Designing a minibinder against a Labrys DUF934 protein

The target is a DUF934 domain-containing protein from Labrys, and the sequence used here may be just one domain of it.

Target sequence: MPLWKNGRFEADIYTLARDEDALPDGAVIVSLKRFLAEKDSLAARNTPVGVVLQPADDIELLAETLPNLPLLALAFPKFGDGRAFSLARIARERYGFSGELRAVGDILFDRIAYMIRCGFDALDISNGPTLAALEAGKVPISHKRYQPTGSDAAKADKLKPWRRLG

Starting binder, 81 residues: HHHGEVSEEELEELEREVEELIEELIREQEEKGEEDDELKLLAELFKFFIKDYENGYITADDLYHDLQMIYEDLEDFKAQQ

Predicted starting complex, target first:
């Protein structure tokens, strides 16, 4: 799968392992269920281990792991579901996750800018139209926001607690 | 170790303000005969986060932070109009 990171396509050193398969050598990504069930053997590996969460997975079960986890992947199902966006913010802000935060699953081009704002820094692109757009050099950020005008004053006038952002 | 928690009143006020801003911006786009993919996404995400909260999948604090980000994006969108 093409990996989009740092504004370009990069080689992916991780293998996403299915629960029923023996783990290959090298860097692997495992389900939350497998990570918890095989924690000791995974900790003994000489290569990185990442975890993938589905929307229904409980990130709190990784609370003590996240500060030292090299990769957290969050799955986007084909149906609309906001939990991967929320989990990204929670991982970065509540748990202090500083590793690679990877989006996997159904990644639509028009959502990439928001994903980056939520804290994603790597995208596993399997969606054909999204792949084509990125290969064509389309920027996933709306240029409407880059108009160099005097709109900065609007942020200074926020009066509600949520406008100050704690 | 107490963390600041958003009050129910603060959350409801933010939810209303985000909804009203979305409705305002959609109305303005319709008056111009325009349609914007980012505005549609923000409106969709608002509905997703509300539904996730109502289903118990995220906490009130989680919803509050999700809506703050949407609000900032909506304000940035508005400032560029």

The site combines helical target residues, including F85, S86, Y114 and the arginines R83, R89, R111 and R117, with loop residues such as G80, D81, G82 and W162. All structures and binding effects here come from computation, not experiment. Every substitution is in the binder, and each mutant is built from and compared with the reference, the best design so far.

Q: What do E13W, D36W and L45M do together? E13 and D36 have no stable target contact, while L45, in helix 2, rests on target F85 and Y114.

A: The mutant comes out behind in the prediction. Neither tryptophan finds a steady partner. M45 keeps both aromatic contacts and adds target R111, but the binder shifts and its F49 leaves target G82. Flexible methionine may seat the helix less well, though the tryptophans could also be responsible.

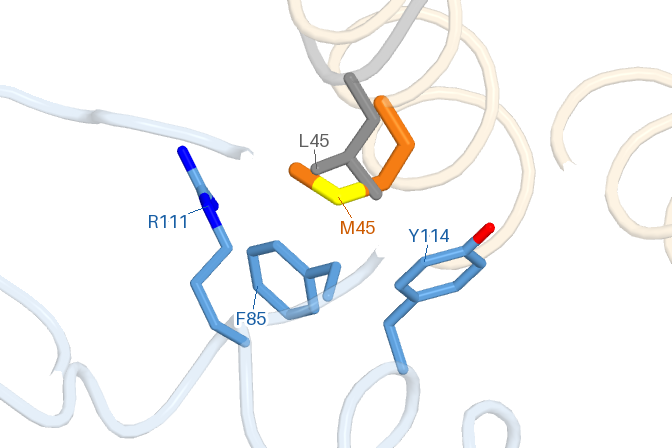
L45M beside target F85, R111 and Y114, with the old side chain gray, the new one orange and target residues blue. Each close-up shows one of several predicted models, with close polar atoms joined by dashes; only those that persist from model to model count as bonds in the text.

Q: How about L41V, D52T and E72Q? L41 lies against target R111, D52 hydrogen-bonds to the backbone of target R83 near the like-charged D81, and E72 grazes target R117.

A: The predicted effect is strongly negative. No reliable pose emerges, so the new contacts are unknown. Valine and threonine both branch close to the backbone, which helices tend to disfavor, and that may contribute.

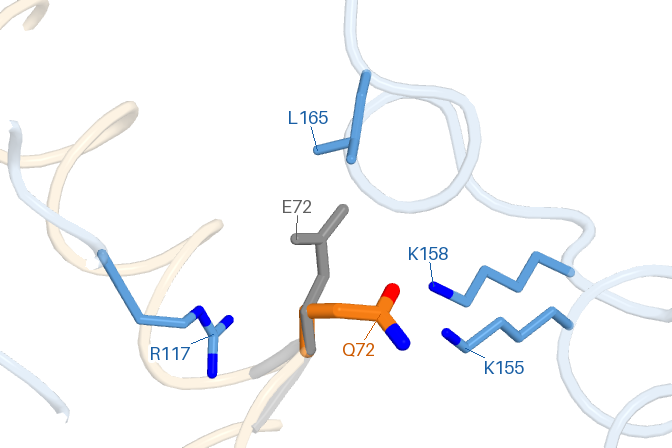
E72Q laid onto the earlier pose, near target R117, K155 and K158.

Q: What follows from E13L, L41D and M69E? E13 has no steady partner, L41 touches target R111, and M69, in helix 3, nestles among target R89, Y114, R117 and C118.

A: This is computed to be highly unfavorable, and the binder's placement becomes uncertain. Acids might seem suited to those arginines, but these two replace nonpolar packing, and burying their charges is probably costly.

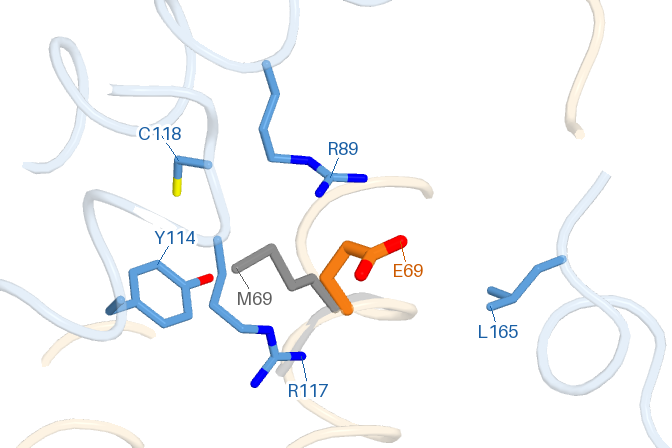
M69E laid onto the earlier pose, with target R89, Y114, R117 and C118.

Q: And L45T alone, where leucine meets target F85 and Y114?

A: It is predicted to be severely damaging, leaving no dependable pose. This single substitution shows how sensitive the position is. Threonine is shorter and more polar, and likely cannot cover the two rings as leucine does.

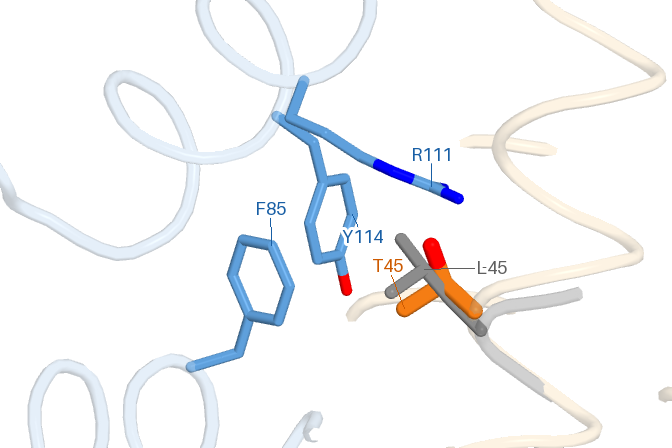
L45T with target F85, R111 and Y114.

Q: What about D37P with M69L? D37, at the start of helix 2, has no lasting target contact, and M69 touches target R89, Y114, R117 and C118.

A: The pair comes out far ahead in the prediction and becomes the reference. P37 just brushes target D110, and L69 packs only against target Y114, so contacts alone do not explain the gain. Proline may stabilize the start of the helix, and leucine may offer a less flexible nonpolar surface, but their contributions cannot be separated.

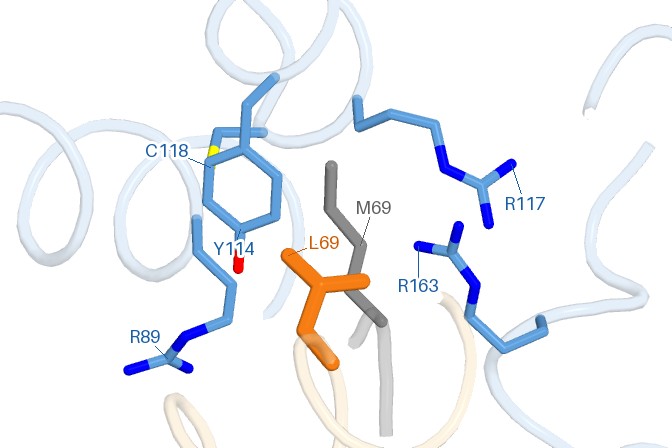
M69L with target R89, Y114, R117 and C118.

Q: How does F48Y fare, given that F48 lies on the target loop at G80 and D81?

A: It is predicted to be tolerated, with essentially no change, and the reference keeps F48. Y48 still covers target G80, suggesting that the ring does the work and the hydroxyl adds little.

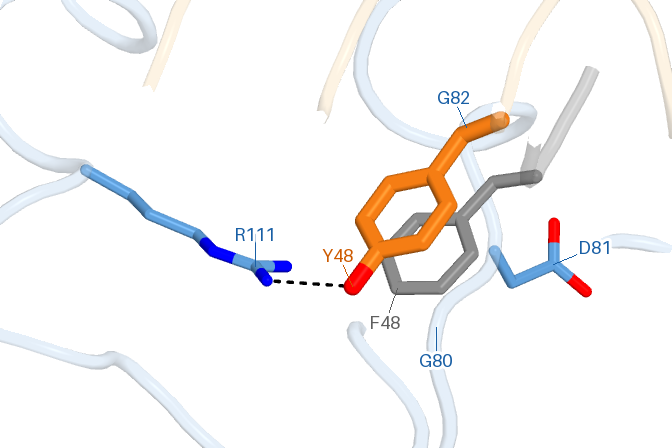
F48Y beside target G80, D81 and G82.

Q: What happens with E44W, D62R and D73Q? E44 forms a salt bridge with target R111, D62 shares a backbone hydrogen bond with target R89, and D73 pairs with target R117 and R145.

A: The mutant falls far behind in the prediction, without a trustworthy pose. Removing three acids and adding a positive charge plausibly weakens the attraction to this arginine-rich surface.

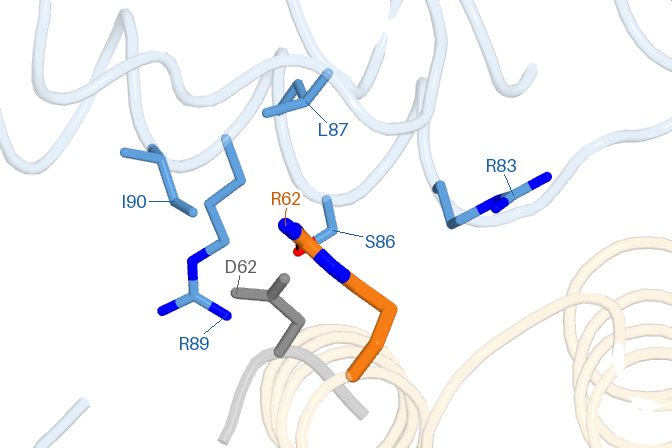
D62R near target R83, S86, R89 and I90.

Q: What of L45V, D66E and E72K? L45 sits on target F85 and Y114, D66 hydrogen-bonds to target S86 and pairs with R89, and E72 now forms a salt bridge with target R163.

A: The predicted effect is sharply negative, and no convincing pose remains. Valine shares threonine's short, branched shape, echoing L45T. The longer acid at 66 or the reversed charge at 72 could also hurt.

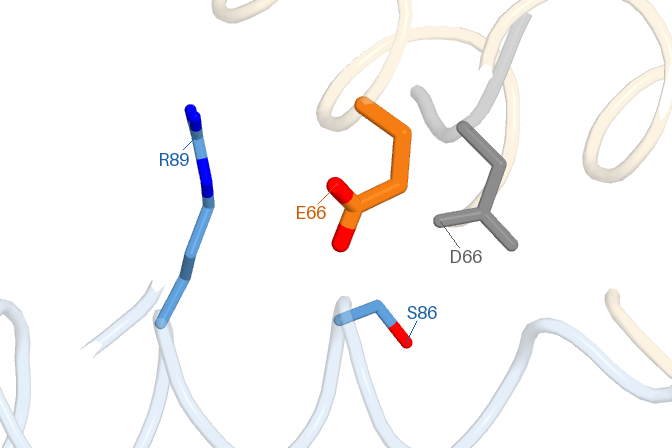
D66E with target S86 and R89.

Q: Does Q80M matter? Q80, at the end of helix 3, touches target K144 and hydrogen-bonds to its backbone.

A: The predicted effect is neutral, so Q80 stays. M80 only skims target H143, while binder E13 and Y71 gain contacts with target W162 and R163, respectively. The lost hydrogen bond seems either dispensable or compensated.

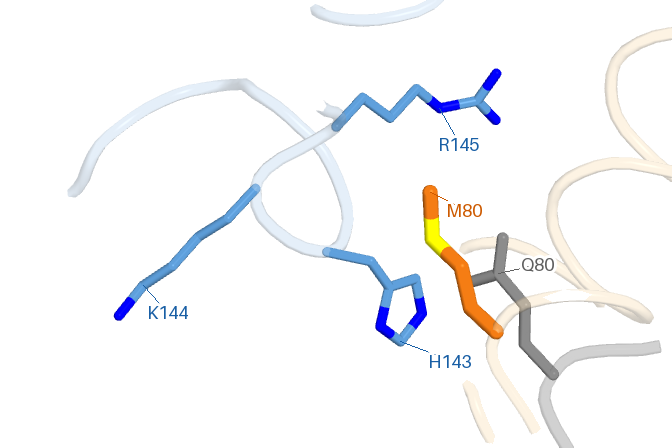
Q80M near target H143, K144 and R145.

Q: How do I58N, Q68V and E72W combine? Loop residue I58 lightly touches target R83 and S86, Q68 lies against target W162, and E72 pairs with target R163.

A: They are predicted to be very damaging, and the binder finds no clear placement. Losing the salt bridge or shortening the side chain beside W162 might be responsible, but neither is tested alone.

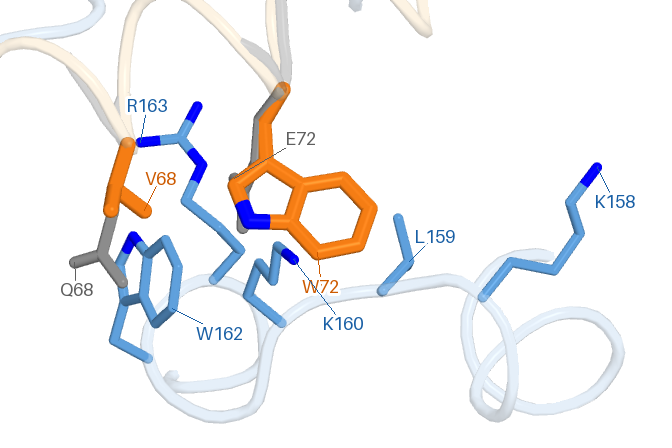
E72W and Q68V laid onto the earlier pose, near target K160, W162 and R163.

Q: What comes of Y57F, D66A and Q80E? Loop residue Y57 rests on target R83, D66 engages target S86 and R89, and Q80 contacts target K144.

A: The combination is computed to be strongly unfavorable. In a shifted pose, F57 touches target R83, S86 and L87, E80 meets target R145, and A66 has no steady contact. Binder F48 and F49 leave target G80 and G82, and new contacts elsewhere evidently do not compensate. Alanine cannot make aspartate's polar bonds, a plausible cause.

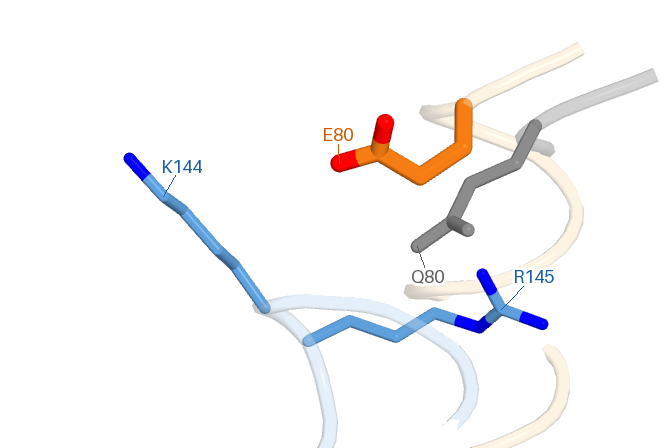
Q80E with target K144 and R145.

Q: And L69V, E72H and E75Q? L69 packs against target Y114, E72 pairs with target R163, and E75 is barely within reach of target K158.

A: This mutant lands far behind in the prediction, its pose unresolved. Valine may be too short to meet Y114, and two acids facing basic residues are lost as well.

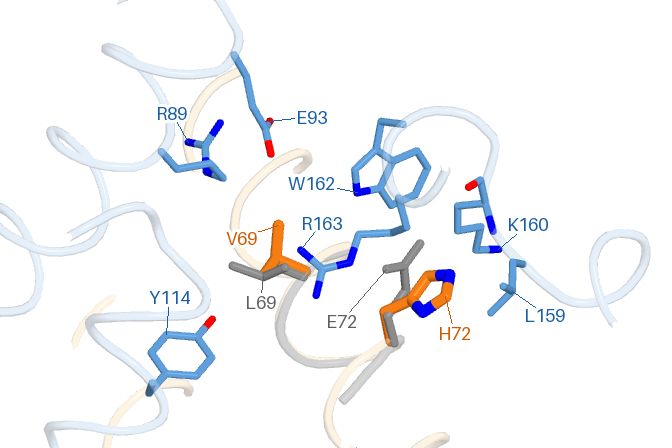
L69V and E72H laid onto the earlier pose, with target R89, Y114, W162 and R163.

Q: What do Y57R and E72A bring? Y57 leans on target R83, and E72 makes its salt bridge with target R163.

A: Their predicted effect is heavily negative. The binder adopts a different pose, with R57 near the like-charged target R89 and A72 lacking a stable partner. Repulsion and lost packing or charge pairing could all contribute.

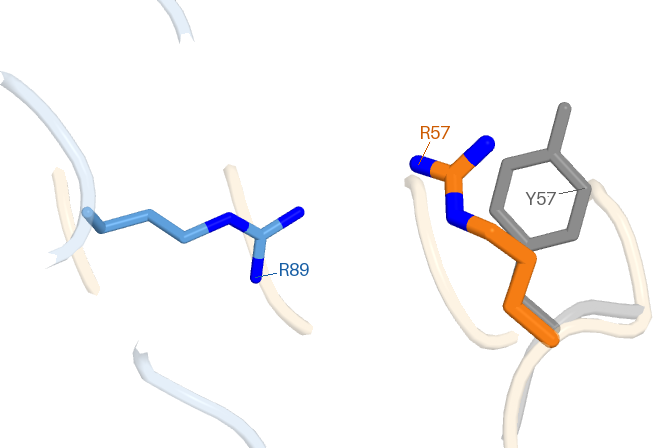
Y57R near target R89, with the old binder laid onto the new pose.

Q: What about H65R, where the helix 3 histidine lies against target R89?

A: It is predicted to be advantageous and joins the reference. R65 still packs against target R89, despite sitting near the positive charges of both R89 and R94. The contacts do not explain the gain, though arginines can stack, and nearby binder acids may offset the repulsion.

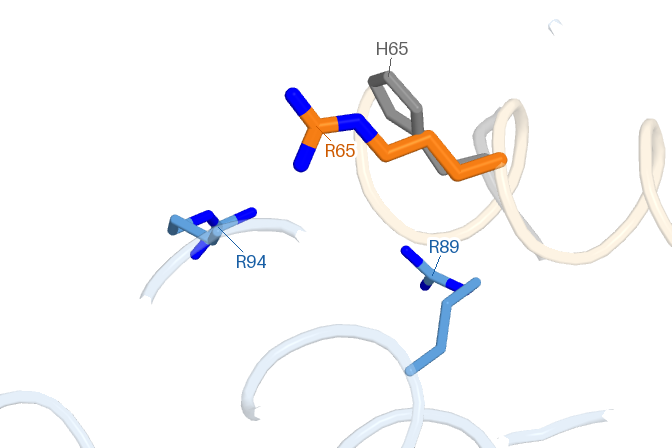
H65R with target R89 and R94.

Q: How do L41F, D52N and D73S fare? L41 touches target R111, D52 hydrogen-bonds to the backbone of target G82 and R83 beside the acidic D81, and D73 pairs with target R117.

A: The mutant comes out ahead in the prediction, and all three are kept. F41 spans target F85, R111 and Y114, N52 hydrogen-bonds to the backbone of target D81, and S73 hydrogen-bonds to target R117. The pose shifts: binder P37, Q68 and L69 gain packing, while E44 loses its salt bridge and F48 and F49 leave the target glycines. Broader aromatic packing and relief of repulsion from D81 are plausible reasons, though no substitution is isolated.

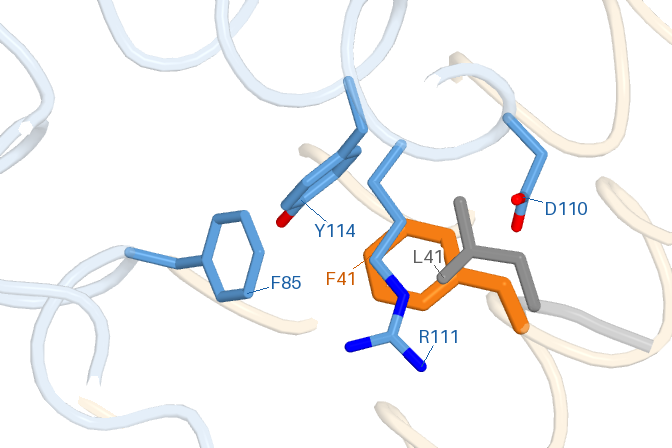
L41F with target F85, D110, R111 and Y114.

The best design overall carries D37P, L41F, D52N, H65R, M69L and D73S. It comes out far ahead of the start in the prediction, with a confidently modelled interface.

Final sequence: HHHGEVSEEELEELEREVEELIEELIREQEEKGEEDPELKFLAELFKFFIKNYENGYITADDLYRDLQLIYESLEDFKAQQ

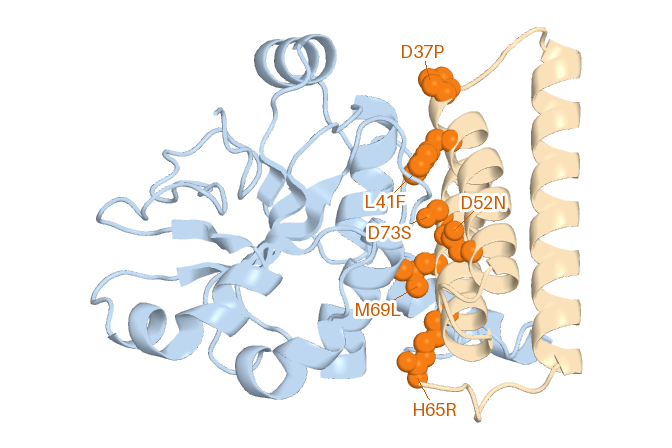
The final complex, with the target pale blue, the binder pale orange and side chains that differ from the start as orange spheres.

The predictions favor a nonpolar core over target F85 and Y114, supplied by binder F41, L42, L45, F49, L69 and I70, with leucine at 45 the best-supported requirement. Around it, they favor aromatic rings at 48 and 57, a neutral hydrogen-bonding residue at 52, arginine at 65 and proline at 37. Binder D62 and D66 pair with target R94 and R89, E72 and D76 pair with target R117, and L14, E17, Y64, Q68 and Y71 surround target W162.

They disfavor short branched residues at 41, 45 and 69, acids in that core, and replacing D66 or E72, although most of this evidence comes from combined substitutions. Net charge alone is a poor guide: the modelled preference is for well-fitted nonpolar packing with acids placed around it.